# Nanobody variants against a molybdopterin synthase sulfur carrier subunit

A phenylalanine near the C terminus, just past a pair of prolines, marked the site on the target, the molybdopterin synthase sulfur carrier subunit from Actinomyces. Nothing was measured at the bench: every structure was predicted, and each effect was called from the computed quality of the interface.

Target sequence: MIALTLRYFAGAAEAAGRQEERLEVPAGTAVAALREQLAGRSTQMATTISICSLLVNSRSVPADSLQPLSEGDAVDILPPFAGG

Starting nanobody: EVQLLESGGGLVQPGGSLRLSCAASGRSINLILMAWFRQAPGKERELVSEIYIGGYIYYADSVKGRFTISRDNSKNTLYLQMNSLKPEDTAVYYCNALSLEGGRLYEYWGQGTLVTVSS

Numbering ran sequentially along each chain, without an antibody scheme. All mutations were in the nanobody, and each variant was compared with the template, the best design up to that point.

## 1. Tyr56 to Arg and Leu100 to Arg

Tyr56 in CDR2 rested on target Ala10, and Leu100 in CDR3 on target Phe81. Replacing both with Arg had a strongly negative predicted effect. No reliable complex emerged. Charges may have suited these nonpolar contacts poorly, though neither mutation could be blamed alone.

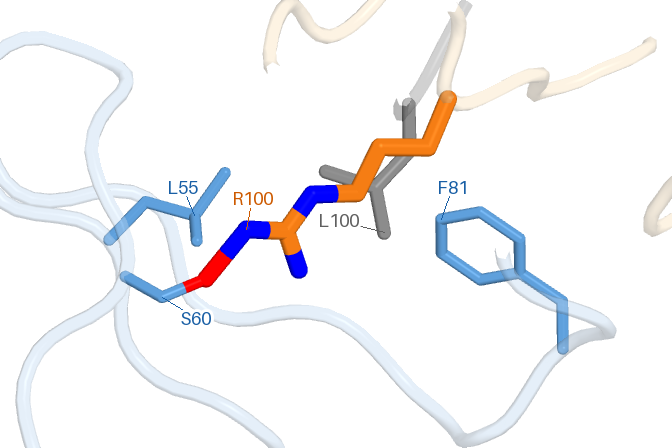
Leu100 to Arg near target Leu55, Ser60 and Phe81, with the old side chain gray, the new one orange and target residues blue. These views use one predicted model apiece and draw its polar contacts as dashes; the text goes by what most predictions agree on, which may be fewer bonds.

## 2. Tyr56 to Trp

Tyr56, lying against target Ala10, became Trp. This was expected to reduce affinity. Trp kept the same contact and added none, so its extra bulk apparently offered nothing.

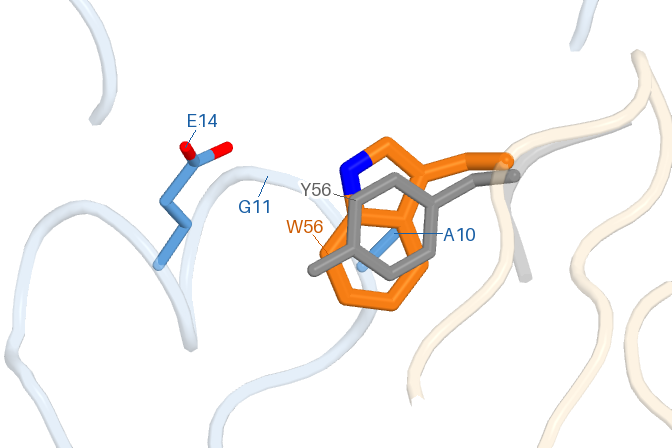
Tyr56 to Trp beside target Ala10, Gly11 and Glu14.

## 3. Leu33 to Phe and Tyr52 to Asn

Leu33 in CDR1 touched target Phe9. Tyr52 in CDR2 covered target Ala10, Pro79 and Phe81 and hydrogen-bonded to the Pro79 backbone. The paired mutations were computed to be highly unfavorable, leaving the binding mode uncertain. Asn may have been too short, or Phe too bulky.

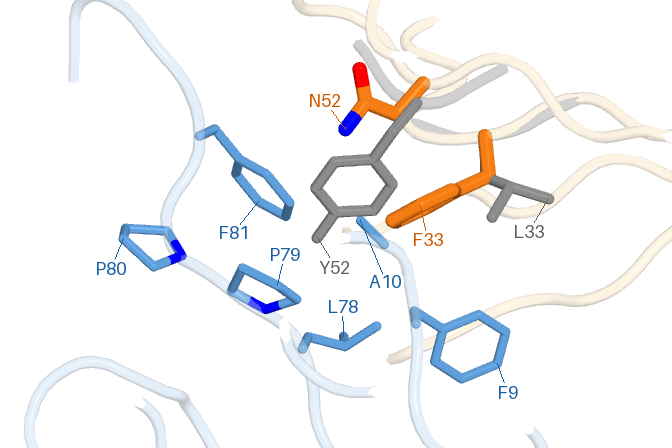
Leu33 to Phe and Tyr52 to Asn, overlaid on the template's pose near target Phe9, Ala10 and Pro79.

## 4. Leu100 to Phe and Arg104 to Tyr

In CDR3, Leu100 contacted target Phe81, while Arg104 lay against the like-charged target Arg59. Together the mutations had a positive predicted effect, and the variant became the template. Phe100 reached target Leu55 as well as Phe81, and Tyr104 lay along target Ser58 and Arg59. Wider nonpolar packing and relief of repulsion were both plausible causes.

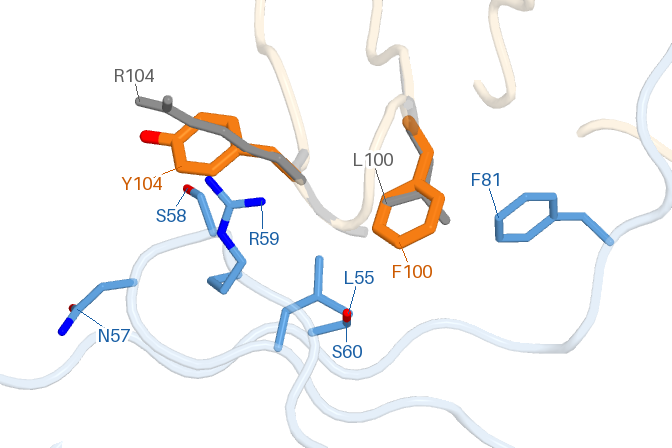
Leu100 to Phe and Arg104 to Tyr among target Leu55, Ser58, Arg59 and Phe81.

## 5. Tyr58 to Lys

The nanobody's Tyr58, in CDR2, only grazed target Gln19. Lys here was expected to reduce affinity sharply. The complex could not be modelled with confidence, which losing so faint a contact did not explain.

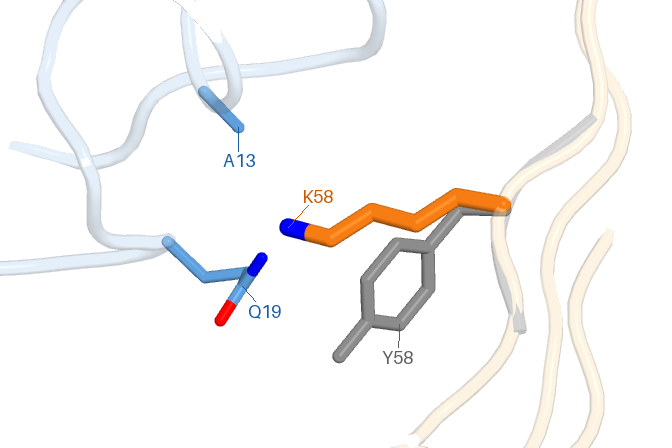
Tyr58 to Lys, overlaid on the template's pose near target Ala13 and Gln19.

## 6. Tyr52 to Val

Tyr52 sat on target Ala10 and Pro79, bonded to the latter's backbone. Its replacement by Val was computed to be unfavorable. Val touched only target Phe81, which the nanobody's Phe100 no longer reached. The nanobody's Tyr56 and Tyr58 gained contacts, but these apparently could not make up for the missing ring and hydroxyl.

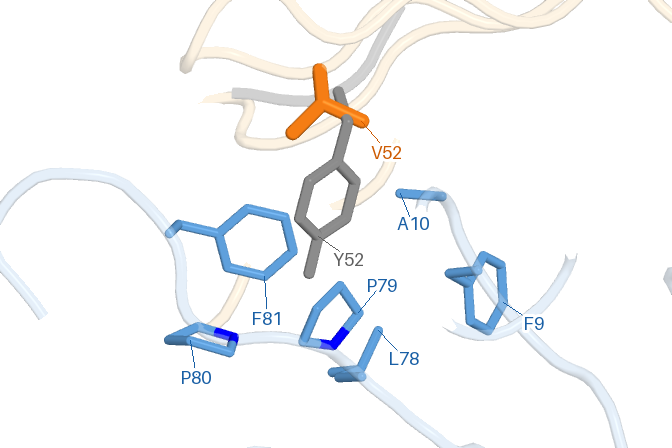
Tyr52 to Val near target Ala10, Pro79 and Phe81.

## 7. Glu50 to Val

Glu50 in CDR2, hydrogen-bonded to the backbone of target Ala10, became Val. The predicted effect was large and negative, with no dependable pose. Val could not form that bond, although it might also have disturbed the nanobody's own surface.

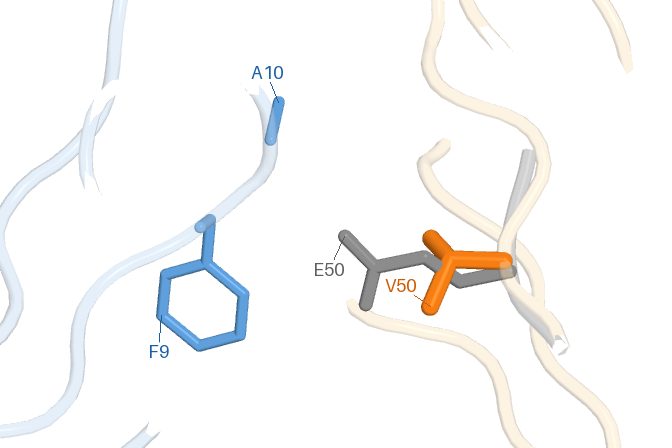
Glu50 to Val, overlaid on the template's pose near target Phe9 and Ala10.

## 8. Gly102 to Pro

Gly102 in CDR3 just brushed target Arg59. Putting Pro there was expected to reduce affinity. It made no consistent target contact, and its rigid backbone may have restricted a loop that benefited from glycine's freedom.

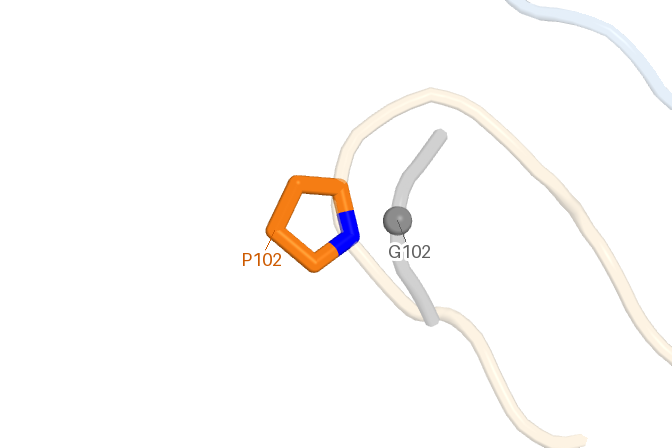
Gly102 to Pro, with no target residue near enough to be drawn.

## 9. Tyr104 to Asp

Tyr104, alongside target Ser58 and Arg59, was exchanged for Asp. The result was computed to be unfavorable. Asp merely skimmed target Ser58, Arg59 and Ser60 and formed no salt bridge, while the nanobody's Glu50 lost its bond to target Ala10. Opposite charge seemed a poor substitute for a ring's packing surface.

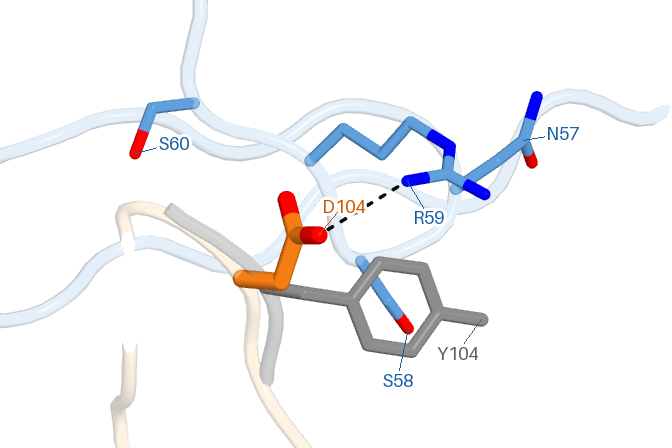
Tyr104 to Asp beside target Ser58, Arg59 and Ser60.

## 10. Tyr56 to His

Tyr56 leaned on target Ala10 and Gly11. Changing it to His was expected to enhance affinity, and this variant became the template. His kept the Ala10 contact and both touched and hydrogen-bonded to target Glu14, a possible source of the gain. The nanobody's Tyr52 also settled onto target Phe9, and its Tyr58 onto target Gln19. Glu50 lost its bond to target Ala10, suggesting that this bond alone had not explained variant 7.

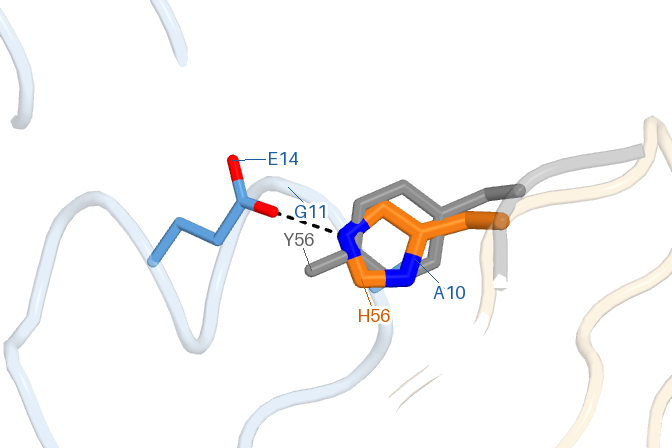
Tyr56 to His beside target Ala10, Gly11 and Glu14.

## 11. Ile53 to Asp

Ile53 in CDR2 lay against target Phe81. With Asp in its place, the predicted effect was positive, and the mutation joined the template. Asp retained the Phe81 contact and added a hydrogen bond to the backbone of target Ala82. An exposed backbone amide probably rewarded an acceptor that Ile could not supply.

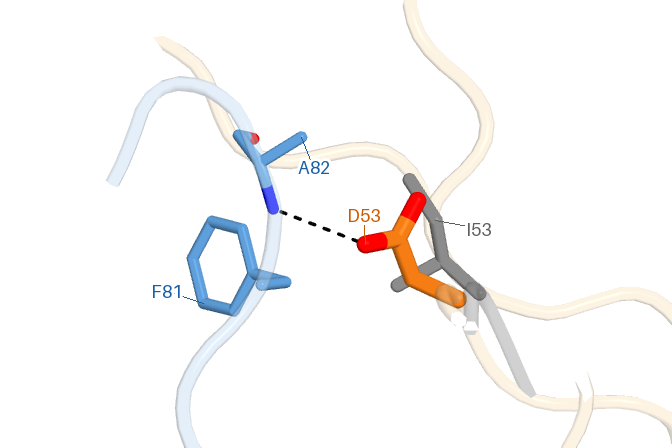
Ile53 to Asp next to target Phe81 and Ala82.

## 12. Leu98 to Asn

Leu98 in CDR3, in contact with target Phe9, became Asn. A large reduction in affinity was expected, and no convincing complex formed in the prediction. Since the side chains were similar in size, the likely problem was a polar amide facing the aromatic ring.

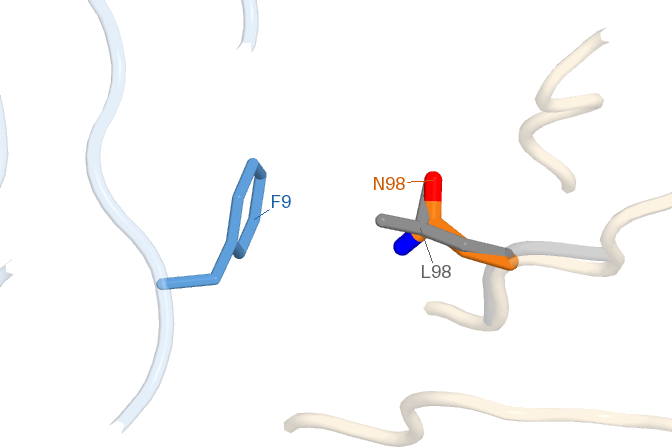
Leu98 to Asn, overlaid on the template's pose near target Phe9.

## 13. Leu33 to Asp and Tyr52 to Arg

Leu33 and Tyr52 both touched target Phe9, and Tyr52 also engaged target Ala10 and Pro79. The double mutation was computed to be strongly unfavorable. The nanobody had no well-defined placement. Burying charges on this nonpolar patch was probably costly, but their separate effects remained unknown.

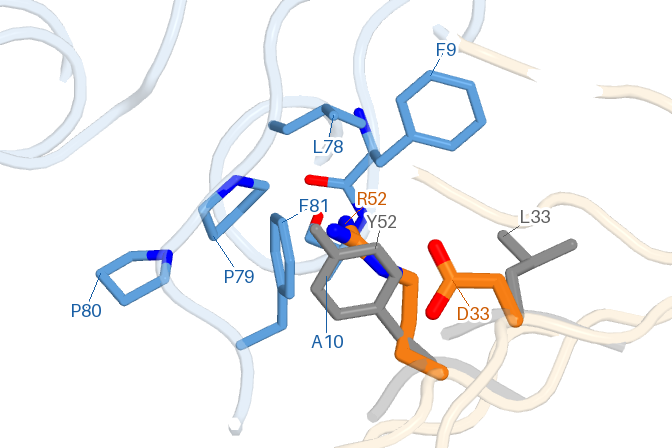
Leu33 to Asp and Tyr52 to Arg, overlaid on the template's pose near target Phe9, Ala10 and Pro79.

## 14. Tyr52 to Gln

Tyr52 spanned target Phe9, Ala10 and Pro79 and bonded to the Pro79 backbone. For Gln, the predicted effect was strongly negative. It scarcely reached target Ala10, while Asp53 lost its packing on target Phe81 and His56 parted from target Glu14. The tyrosine appeared to position the rest of CDR2.

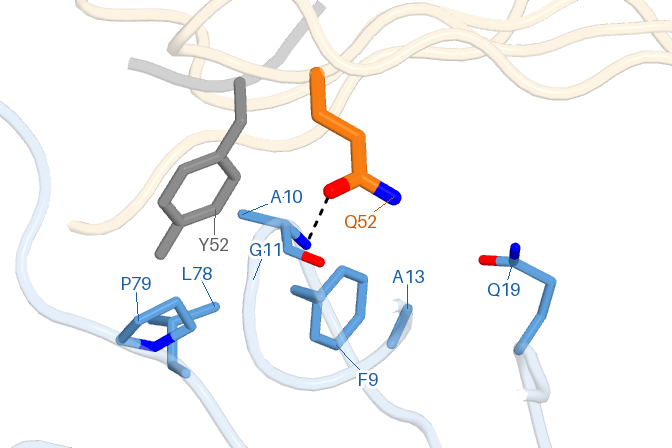
Tyr52 to Gln near target Phe9, Ala10 and Pro79.

## 15. Tyr52 to Ile

The same Tyr52, on target Phe9, Ala10 and Pro79, next became Ile. This was expected to reduce affinity greatly. Ile contacted target Ala10, Pro79 and Phe81, but missed Phe9 and could not bond to the Pro79 backbone. Neighboring CDR2 contacts rearranged, and Asp53 came off target Phe81. Hydrophobicity alone did not seem enough here.

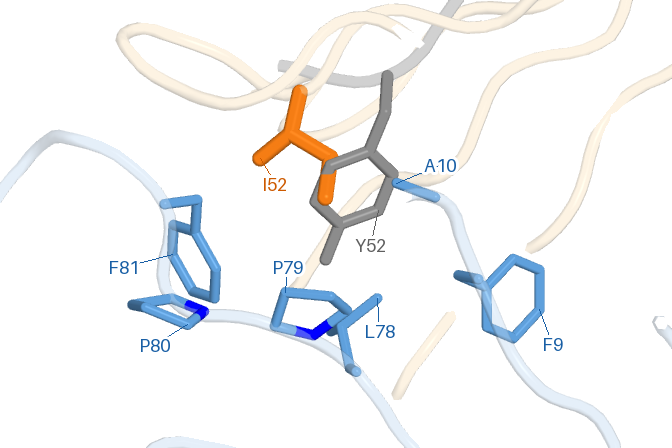
Tyr52 to Ile among target Phe9, Ala10, Pro79 and Phe81.

## 16. His56 to Tyr

His56, which touched target Ala10 and hydrogen-bonded to target Glu14, was returned to Tyr. The predicted effect was neutral, and the template kept His. This time Tyr also bonded to Glu14, and the nanobody's Glu50 regained its bond to target Ala10. With Asp53 present, either ring seemed able to serve as the donor.

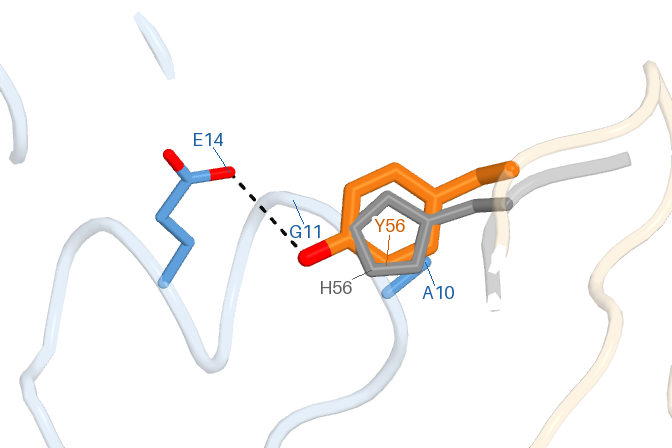
His56 to Tyr beside target Ala10, Gly11 and Glu14.

## 17. Ile32 to Phe

Ile32 in CDR1 rested against target Phe81. Enlarging it to Phe was computed to be highly unfavorable. The new ring found no lasting target contact, and the nanobody's Tyr52 shifted from target Phe9 and Pro79 toward Phe81, losing its hydrogen bond. The added bulk probably displaced this anchor.

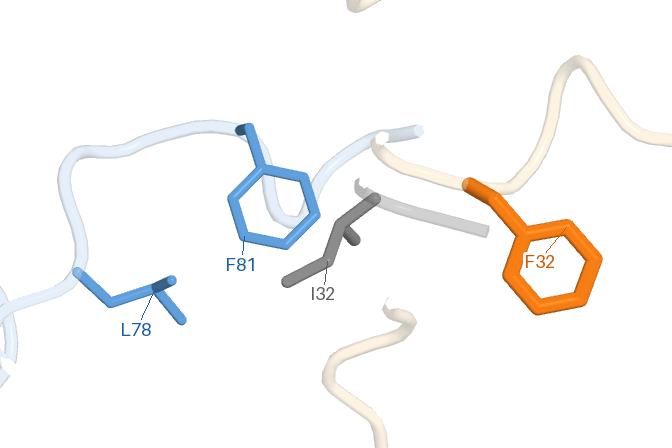
Ile32 to Phe near target Leu78 and Phe81.

## 18. Tyr104 to Arg

Tyr104, lying on target Ser58 and Arg59, was reverted to Arg. The predicted effect was negative. Arg kept both contacts but brought positive charge back beside Arg59, and the nanobody's Tyr52 slipped off target Phe9. Repulsion was the likely cost, supporting a role for Tyr104 in variant 4.

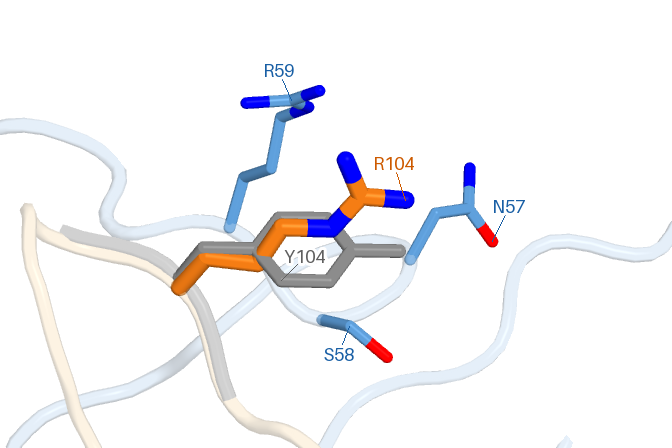
Tyr104 to Arg beside target Asn57, Ser58 and Arg59.

## 19. Phe100 to Leu

Phe100 bridged target Leu55 and Phe81. Restoring Leu was expected to reduce affinity. It touched Phe81 but fell short of Leu55, so the ring's reach probably mattered, and both mutations of variant 4 appeared to contribute.

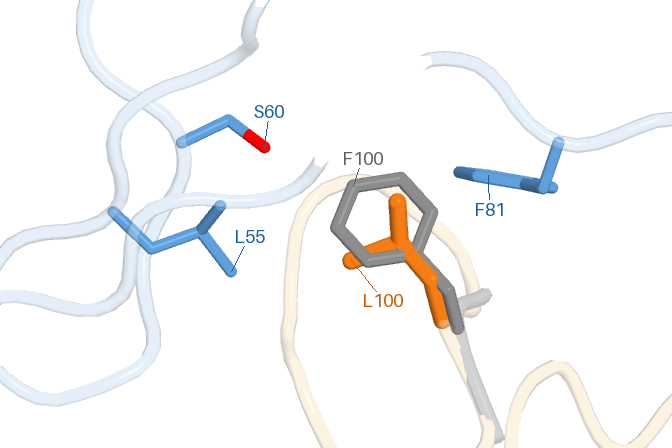
Phe100 to Leu near target Leu55, Ser60 and Phe81.

## The final design

Variant 11 was the best overall, carrying Ile53 to Asp, Tyr56 to His, Leu100 to Phe and Arg104 to Tyr. Its interface was predicted with confidence, and it was computed to be far more favorable than the start.

Final nanobody: EVQLLESGGGLVQPGGSLRLSCAASGRSINLILMAWFRQAPGKERELVSEIYDGGHIYYADSVKGRFTISRDNSKNTLYLQMNSLKPEDTAVYYCNALSFEGGYLYEYWGQGTLVTVSS

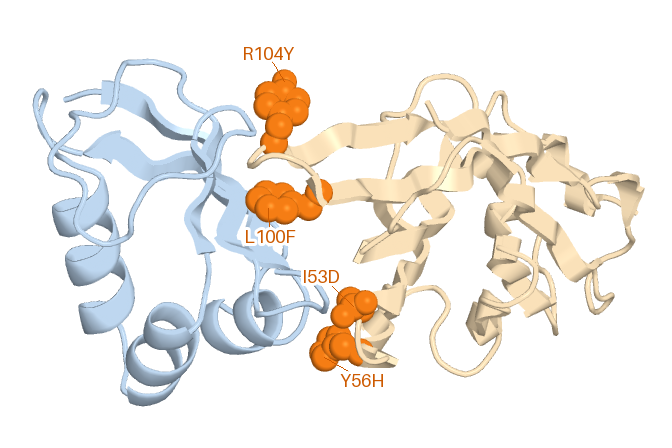
The final complex, with the target pale blue, the nanobody pale orange and side chains that differ from the start as orange spheres.

## What the predictions favored

The predictions favored nonpolar cover for the target's two phenylalanines: Leu33 and Leu98 on Phe9, and a compact Ile32 with an aromatic Phe100 on Phe81. The nanobody's Tyr52 outperformed every replacement tried, combining broad packing with a hydrogen bond to the target's Pro79 backbone.

Around this core, they favored Asp53 as an acceptor for the target's Ala82 backbone, His or Tyr at position 56 as a donor to target Glu14, and neutral Tyr104 against target Arg59. In CDR3, backbone bonds from Gly103 and Leu105 to target Ser60 and Ser58, and a salt bridge from Glu107 to target Arg7, were also modelled but never tested by mutation.

The predictions argued against polar or charged groups facing target Phe9, either charge at nanobody position 104, larger rings at 32 or 56, and Pro at 102. They also favored keeping the nanobody's Glu50 and Tyr58, for reasons the contacts left unclear.